# Designing a minibinder against a bacterial ribosomal protein N-acetylase

Target sequence: MAEIETARLRLRPYTLDDVDKLSVILSNPEVMKYSPRGVIPKGKEKQVTREILEYFIEHWEKYGFGVWAVIEKTSRKLIGHCGLNCLPNTPDIEVIYRFDQNYWNQGIATEAAKAAINYGFESAKLYKIVAIASPKHIASRRVMEKAGLVYEKDAHFYKTDVVYYSILRENWQPDYF

Starting binder: DISAEEFRREFGRLKREFERAAEEGDEDALRRILPELRRLLARVSPRNYQARVLVYWLIDMVLEALGEYKEIPI

Backbone model:
């Protein structure tokens, strides 16, 4: 499985050994507030986190691409995840990102999302990458915009109404000269 | 590995069969489509991610029409 490095981040495959560290991140209600699962019930943190990790690991095995664990290089700390996910009931491929609250508002999600999108277009040869969020999740929509995605439509995914942003490979401009 | 032209032909045929079977509620036809999709998947290069996404998507659509699809929220 591929690994990616950015200025501050190392994107590596998840393993089930990440359950304890990821569960601490996901136990924060603010981190899970807008997720399709919602806030994880107290006492279920490790169980739900394991289900999420098993999904990410299976996705890589099934499709050959997926979601990476994101490590901050300086601290070597797992701080969240970012990657590419097949949206249910469509052939669309979304970029997703979720981070420890202590790493918000530092450009981390944007840096990771750009790396994942670049991998999707350049290495995986995908044609289109999308992103969805609750209309109320302003921070996530800003990450989409900074990563180069453009609002396309309203849509319905994960049994909820979302905004749908997208970018085509032909419009992707890698950060280089 | 399957050619791009043959993939389009076979995938298109199976998609039309799915659409008919789903519209008619023909559970037996839906169950017959699954092994054909799995055989098509086996003919797609592991590195042809777009084609694999399409085939898995249609497999999932068939499973949903059969009431056997499980969505994992993340």
């Amino acid at each position: 499985m591929a690994e990616i490095e950015t200025a501050r981040l190392r994107l590596r495959p998840y393993t089930l050994d990440d359950v304890d560290k990821l569960s601490v991140i996901l136990s924060n209600p603010e981190v899970m507030k807008y997720s399709p699962r919602g806030v994880i019930p107290k006492g279920k943190e490790k169980q739900v986190t394991r289900e999420i990790l098993e999904y990410f690991i299976e996705h890589w095995e099934k499709y050959g691409f997926g979601v990476w664990a994101v490590i901050e290089k300086t601290s070597r700390k797992l701080i969240g995840h970012c990657g590419l996910n097949c949206l249910p009931n469509t052939p669309d491929i979304e970029v997703i990102y979720r981070f420890d609250q202590n790493y918000w508002n530092q450009g981390i999600a944007t840096e990771a999302a750009k790396a994942a999108i670049n991998y999707g277009f350049e290495s995986a040869k995908l044609y289109k990458i999308v992103a969805i969020a609750s209309p109320k999740h302003i921070a996530s929509r800003r990450v989409m915009e900074k990563a180069g995605l453009v609002y396309e439509k309203d849509a319905h995914f994960y049994k909820t109404d979302v905004v749908y942003y997208s970018i085509l490979r032909e419009n992707w401009q890698p950060d280089y000269f | 590995d399957i050619s791009a032209e043959e993939f389009r032909r076979e995938f298109g045929r199976l998609k039309r069969e799915f659409e008919r079977a789903a519209e008619e509620g023909d559970e037996d036809a839906l169950r017959r489509i699954l092994p054909e999709l799995r055989r098509l998947l086996a003919r797609v290069s592991p590195r042809n991610y777009q084609a694999r996404v399409l085939v898995y998507w249609l497999i999932d659509m068939v499973l949903e029409a059969l009431g056997e699809y499980k969505e994992i929220p993340i």

All structures and effects described here are computed predictions, and none has been measured experimentally.

## 1. Trp57→Phe + Glu71→Asn

Problem: Binder Trp57 lies against target Asn89, Thr90 and Pro91, hydrogen-bonding to the Asn89 backbone, while Glu71 touches target Pro88 and Tyr158. What do smaller residues do?

Solution: The variant is predicted to be deleterious, so the starting design remains the template, the best design so far. Phe57 keeps the packing but cannot donate the hydrogen bond, and Asn71 loses Tyr158. Either loss could matter.

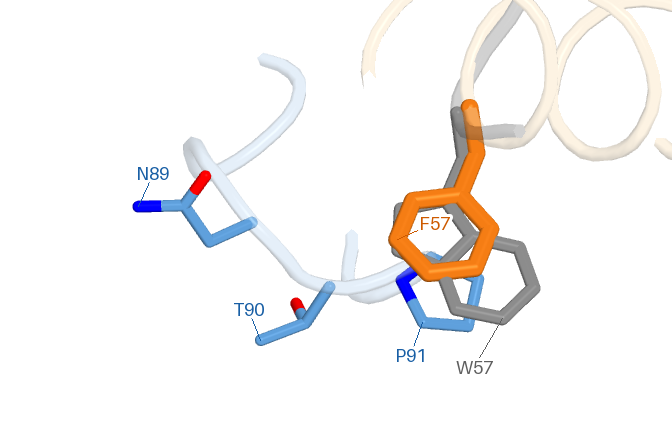
Trp57→Phe beside target Asn89, Thr90 and Pro91, with the old side chain gray, the new one orange and target residues blue. The close-ups each come from a single predicted structure, whose polar contacts are dashed; the text goes by what most predictions agree on, which may be fewer bonds.

## 2. Arg52→Ala

Problem: Arg52, on the binder's third helix, hydrogen-bonds to the backbone of target Lys62. Can alanine replace it?

Solution: This mutation is predicted to be strongly deleterious and is dropped. Ala52 makes no lasting target contact, suggesting that the site needs arginine's reach and hydrogen-bond donors.

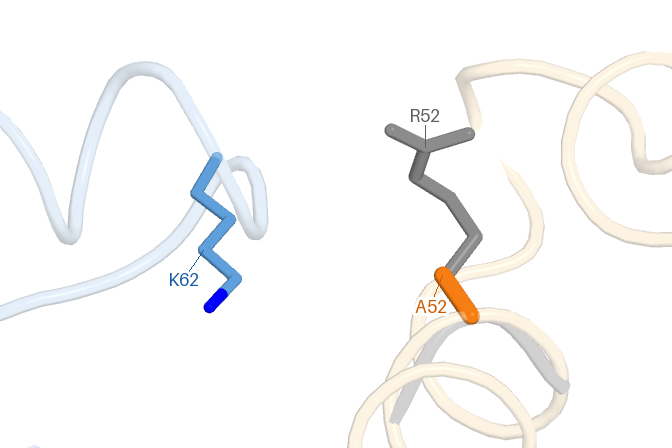
Arg52→Ala beside target Lys62.

## 3. Tyr56→Gly + Ile74→Val

Problem: Binder Tyr56 rests on target Lys62 and Tyr63, and the terminal Ile74 on target Tyr55, Phe56 and Asn85. What if both shrink?

Solution: A strongly deleterious effect is predicted, and the template stands. Val74 trades Asn85 for target Ile96 and a backbone hydrogen bond to target Arg98, but Gly56 hardly reaches its neighbours. Losing the ring, and putting flexible glycine in a helix, is the likelier cause.

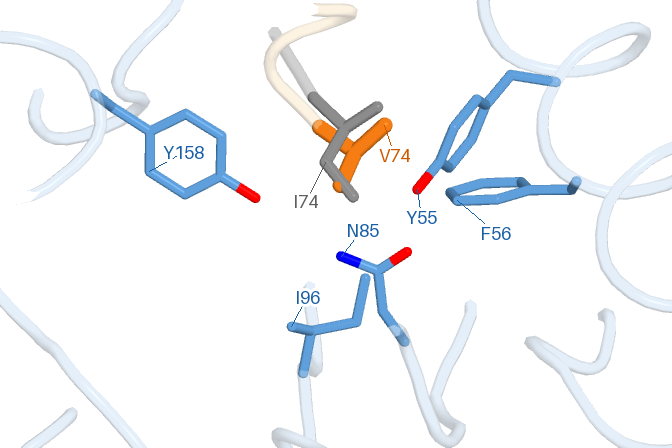
Ile74→Val among target Tyr55, Phe56, Asn85 and Ile96.

## 4. Tyr49→Phe + Glu71→Gln + Ile74→Ser

Problem: Binder Tyr49 contacts target Tyr63, Gly64, Phe65 and Ala124. What happens when it changes along with Glu71, on target Pro88 and Tyr158, and Ile74, on target Tyr55, Phe56 and Asn85?

Solution: The combination is predicted to be neutral and is not kept. Phe49 loses Tyr63, Gln71 loses Tyr158, and Ser74 retains only Tyr55. These lost contacts seem dispensable here.

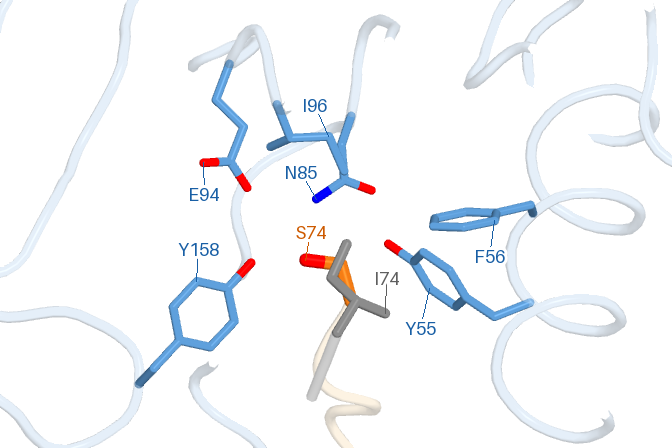
Ile74→Ser near target Tyr55, Phe56 and Asn85.

## 5. Glu71→Arg + Pro73→Leu

Problem: In the binder's tail, Glu71 touches target Pro88 and Tyr158, while Pro73 meets target Pro36 and Arg37, with a backbone hydrogen bond to the latter. How do longer side chains fare?

Solution: The prediction is neutral, leaving the template unchanged. Arg71 gives up Tyr158 but hydrogen-bonds to target Asn89, and Leu73 adds Tyr158 to proline's contacts. The tail may simply be redistributing its contacts.

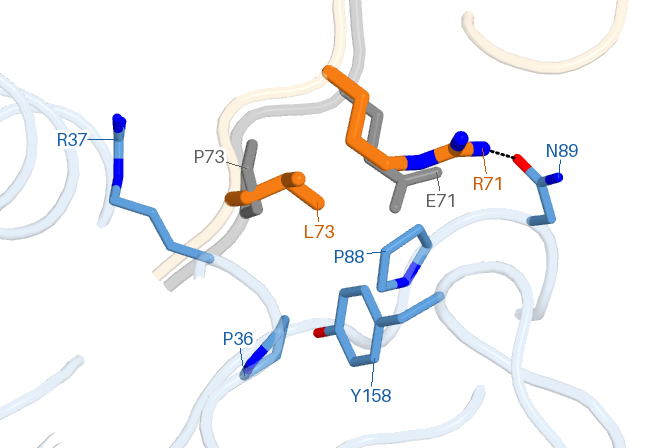
Pro73→Leu + Glu71→Arg with target Pro36, Arg37, Pro88, Asn89 and Tyr158.

## 6. Arg52→Tyr

Problem: Can tyrosine take over binder Arg52's hydrogen bond to the target's Lys62 backbone?

Solution: The swap is predicted to be strongly deleterious and is discarded. No reliable bound arrangement emerges. A rigid ring probably cannot reproduce arginine's flexible reach or its charge.

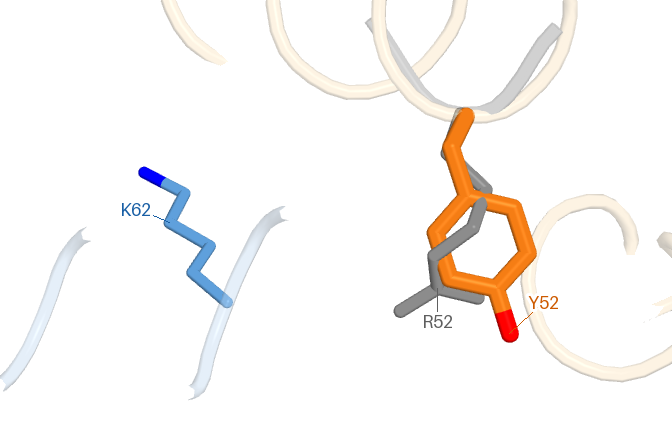
Arg52→Tyr near target Lys62, with the variant superimposed on the template's pose.

## 7. Val53→Ile + Leu54→Arg + Tyr56→Met

Problem: Binder Val53 nestles among target Tyr63, Phe65, Cys86, Pro91 and Ile93. Leu54 grazes target Pro91, and Tyr56 covers target Lys62 and Tyr63. What if all three change?

Solution: Together they are predicted to be strongly deleterious, and none is kept. The binder's placement becomes uncertain. Crowding at 53, a new charge at 54 or the missing ring at 56 could each be responsible.

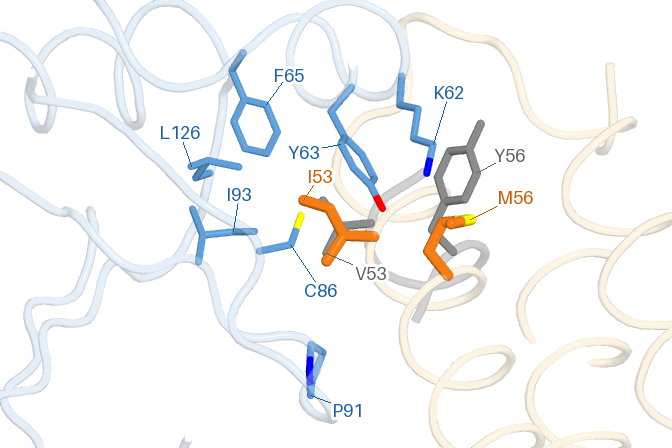
Val53→Ile + Tyr56→Met with target Lys62, Tyr63, Phe65, Cys86, Pro91 and Ile93.

## 8. Gln50→Asn + Pro73→Ile

Problem: Binder Gln50 touches target Tyr127, and Pro73 sits on target Pro36 and Arg37. What do a shorter amide and a branched side chain bring?

Solution: This pair is predicted to be beneficial and becomes the template. Asn50 adds target Leu126 and a hydrogen bond to the target's Lys125 backbone. Ile73 keeps proline's contacts and reaches target Tyr158. Leucine did likewise in a neutral variant, which points toward Asn50, though neither mutation is isolated.

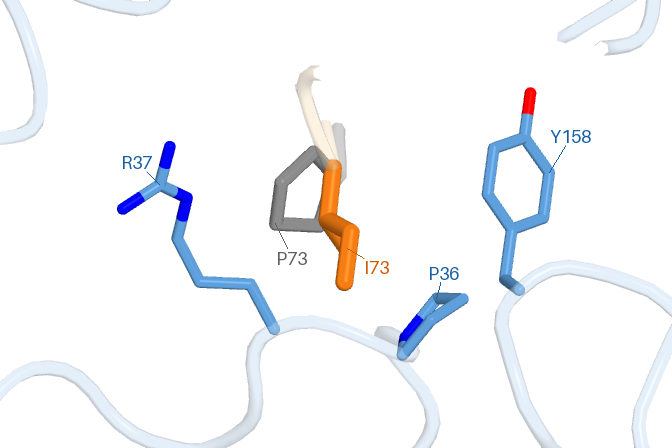
Pro73→Ile beside target Pro36, Arg37 and Tyr158.

## 9. Tyr56→Arg + Trp57→Tyr + Glu71→Pro

Problem: Binder Tyr56 contacts target Lys62 and Tyr63, Trp57 the target's Asn89–Pro91 loop, and Glu71 now only target Pro88. What follows from replacing all three?

Solution: The predicted effect is strongly deleterious, so the template stays. No dependable complex is obtained. This is another poor result without Tyr56, and arginine there might be repelled by Lys62, but the other mutations could contribute.

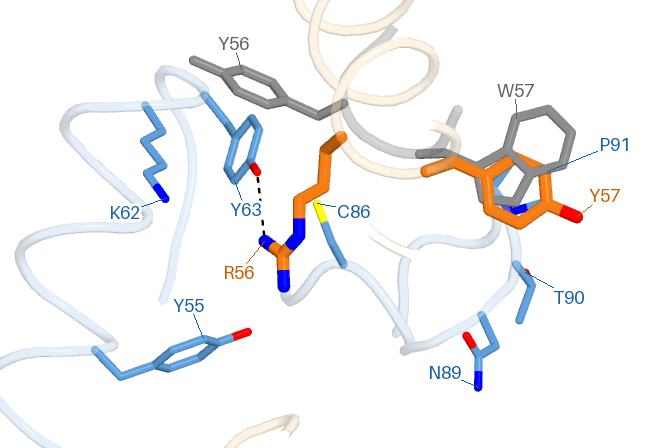
Trp57→Tyr + Tyr56→Arg with target Lys62, Tyr63, Asn89, Thr90 and Pro91.

## 10. Tyr49→Arg

Problem: Binder Tyr49 lies against target Tyr63, Gly64, Phe65 and Ala124. How does arginine compare?

Solution: Arginine is predicted to be beneficial and joins the template. It loses Tyr63 but keeps the other contacts and hydrogen-bonds to the Gly64 backbone. Its long stem plausibly supplies packing while its tip satisfies a carbonyl. Binder Ile74 also regains contact with target Asn85.

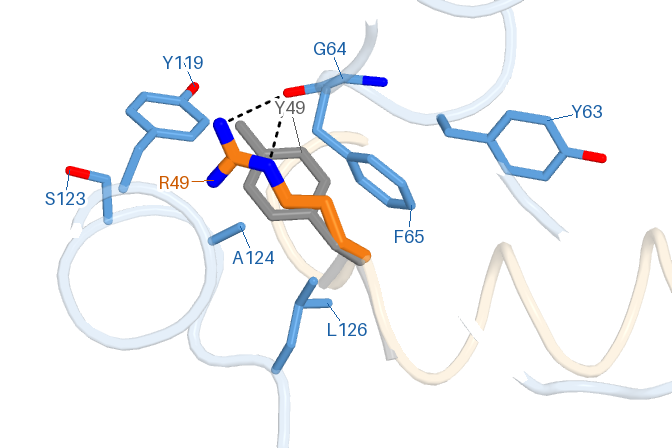
Tyr49→Arg among target Tyr63, Gly64, Phe65 and Ala124.

## 11. Arg49→Glu + Glu71→Phe + Ile73→Leu

Problem: Binder Arg49 bonds to target Gly64, Glu71 touches target Pro88, and Ile73 contacts target Pro36, Arg37 and Tyr158. What does a charge reversal with two tail mutations do?

Solution: The variant is predicted to be strongly deleterious and is set aside. Leu73 preserves its contacts, while Phe71 only brushes the target. Glu49 still packs but cannot donate to the Gly64 carbonyl, a likely cost. Binder Val53 also loses target Cys86.

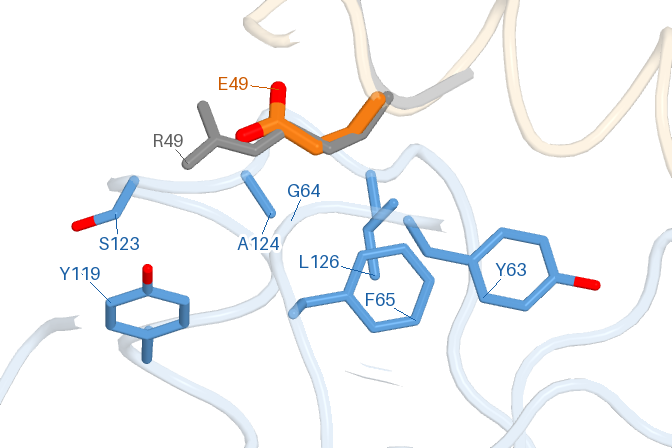
Arg49→Glu near target Gly64, Phe65 and Ala124.

## 12. Arg49→Gln + Arg52→Asn + Glu71→Leu

Problem: Binder Arg49 and Arg52 bond to the backbones of target Gly64 and Lys62, and Glu71 touches target Pro88. Can uncharged residues serve?

Solution: A deleterious result is predicted, and the template holds. Gln49 keeps only target Phe65, and Asn52 just grazes target Tyr63. Leu71 gains target Tyr158 and Lys159, apparently too little to offset two lost hydrogen bonds.

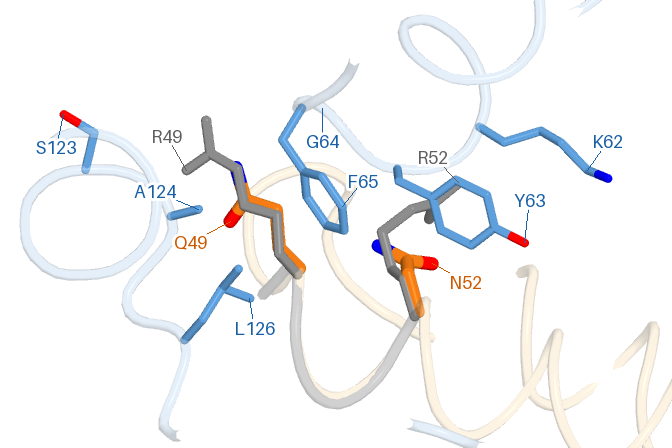
Arg49→Gln + Arg52→Asn near target Lys62, Tyr63, Gly64 and Phe65.

## 13. Trp57→Tyr + Ile72→Phe + Ile74→Pro

Problem: Binder Trp57 lines target Asn89–Pro91, Ile72 touches target Tyr55, and Ile74 meets target Tyr55, Phe56, Asn85 and Ile96. What do three different rings do?

Solution: The set is predicted to be beneficial and forms the new template. Tyr57 keeps the packing without the Asn89 hydrogen bond. Phe72 extends to target Glu51 and Ile52, and Pro74 trades Asn85 for target Tyr158. Broader coverage of the target helix by a stiffer tail may explain the joint gain.

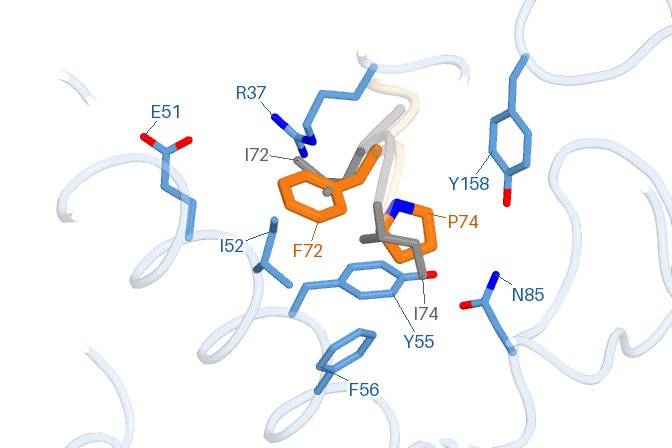
Ile74→Pro + Ile72→Phe with target Glu51, Ile52, Tyr55, Phe56 and Tyr158.

## 14. Tyr57→Trp + Glu71→Pro

Problem: Binder Tyr57 contacts target Asn89–Pro91, and Glu71 again touches both target Pro88 and Tyr158. What if tryptophan returns alongside a proline?

Solution: This is predicted to be neutral and is not adopted. Trp57 loses Asn89, and Pro71 loses Tyr158. Both mutations appear tolerable, which strengthens the suspicion against Arg56 in variant 9.

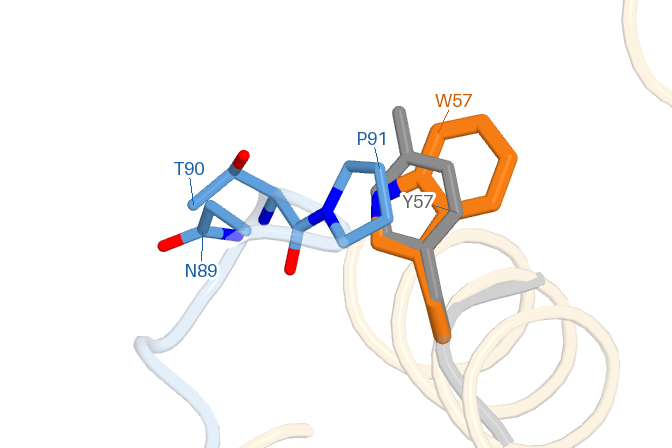
Tyr57→Trp beside target Asn89, Thr90 and Pro91.

## 15. Glu64→Gln + Glu71→Gln + Phe72→Met

Problem: Binder Glu64 hydrogen-bonds to target Asn89, Glu71 touches target Pro88 and Tyr158, and Phe72 covers target Glu51, Ile52 and Tyr55. How do two amides and a methionine compare?

Solution: They are predicted to be deleterious and are not retained. Gln64 keeps its bond, Gln71 loses Tyr158, and Met72 loses Ile52. A template hydrogen bond between binder Arg49 and target Tyr119 also disappears. Since an earlier Gln71 variant was neutral, the missing ring is a plausible contributor.

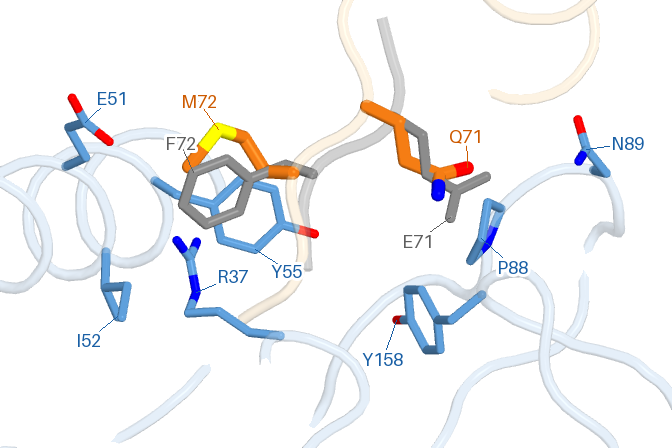
Phe72→Met + Glu71→Gln with target Glu51, Ile52, Tyr55, Pro88 and Tyr158.

## 16. Leu54→Met

Problem: Binder Leu54 only skims target Pro91. Does methionine change anything?

Solution: The mutation is predicted to be neutral, so leucine stays. Met54 is equally peripheral, which may explain the result, although binder Val53 loses target Cys86 and binder Met61 loses target Asn89.

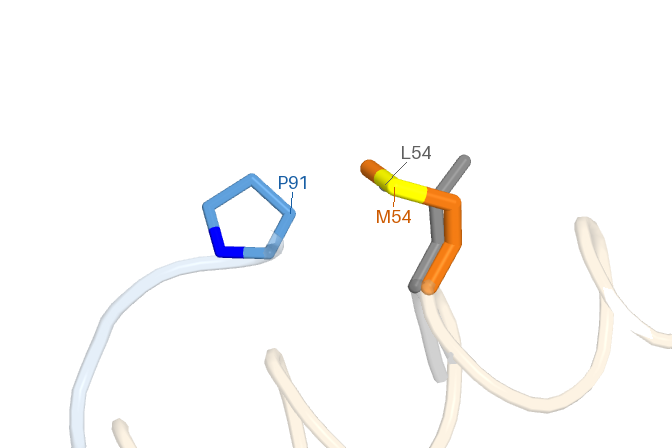
Leu54→Met beside target Pro91.

## 17. Arg49→Tyr + Arg52→Ser

Problem: Binder Arg49 hydrogen-bonds to target Gly64 and Tyr119, and Arg52 to target Lys62. Can hydroxyl-bearing residues substitute?

Solution: The prediction is strongly deleterious, and both arginines remain. Tyr49 recovers its original packing without either bond, while Ser52 makes no stable contact. This agrees with the earlier single mutations, which favored arginine at both positions.

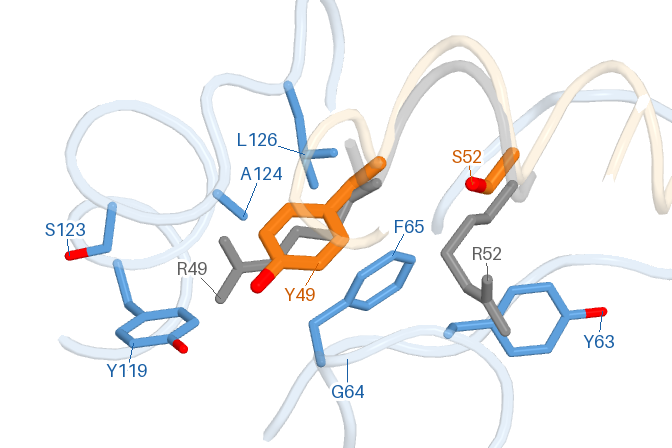
Arg49→Tyr + Arg52→Ser near target Tyr63, Gly64, Phe65, Tyr119 and Ala124.

## What this target wants from a binder

The best design is variant 13, carrying Tyr49→Arg + Gln50→Asn + Trp57→Tyr + Ile72→Phe + Pro73→Ile + Ile74→Pro. It is predicted to be far better than the start, with a confidently modelled interface.

Final binder: DISAEEFRREFGRLKREFERAAEEGDEDALRRILPELRRLLARVSPRNRNARVLVYYLIDMVLEALGEYKEFIP

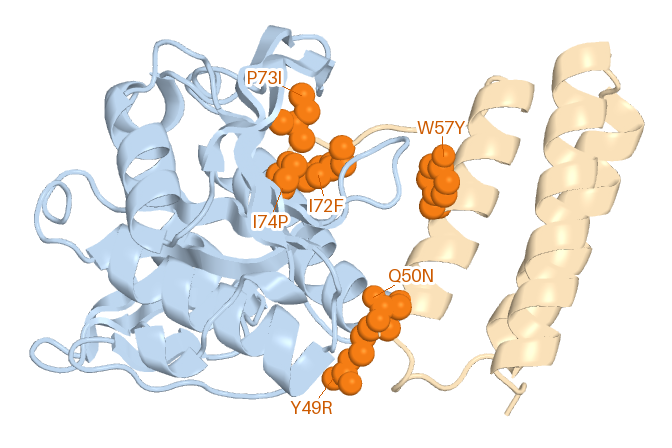
The final complex, with the target pale blue, the binder pale orange and side chains that differ from the start as orange spheres.

On the binder's third helix, the predictions most clearly favor long hydrogen-bond donors, Arg49 and Arg52, facing the backbone of target Gly64 and Lys62. With less direct evidence, they favor Asn50 near target Lys125, compact Val53 in its hydrophobic pocket, Tyr56 over target Lys62 and Tyr63, and tyrosine or tryptophan at 57 against target Asn89–Pro91.

In the tail, they favor nonpolar Phe72, Ile73 and Pro74 around target Tyr55, Pro36 and Tyr158, although these were only introduced in combinations. Position 71 appears permissive, and 54 accepts methionine. The predictions argue against replacing Arg52, placing an acid at 49 or removing the ring at 56.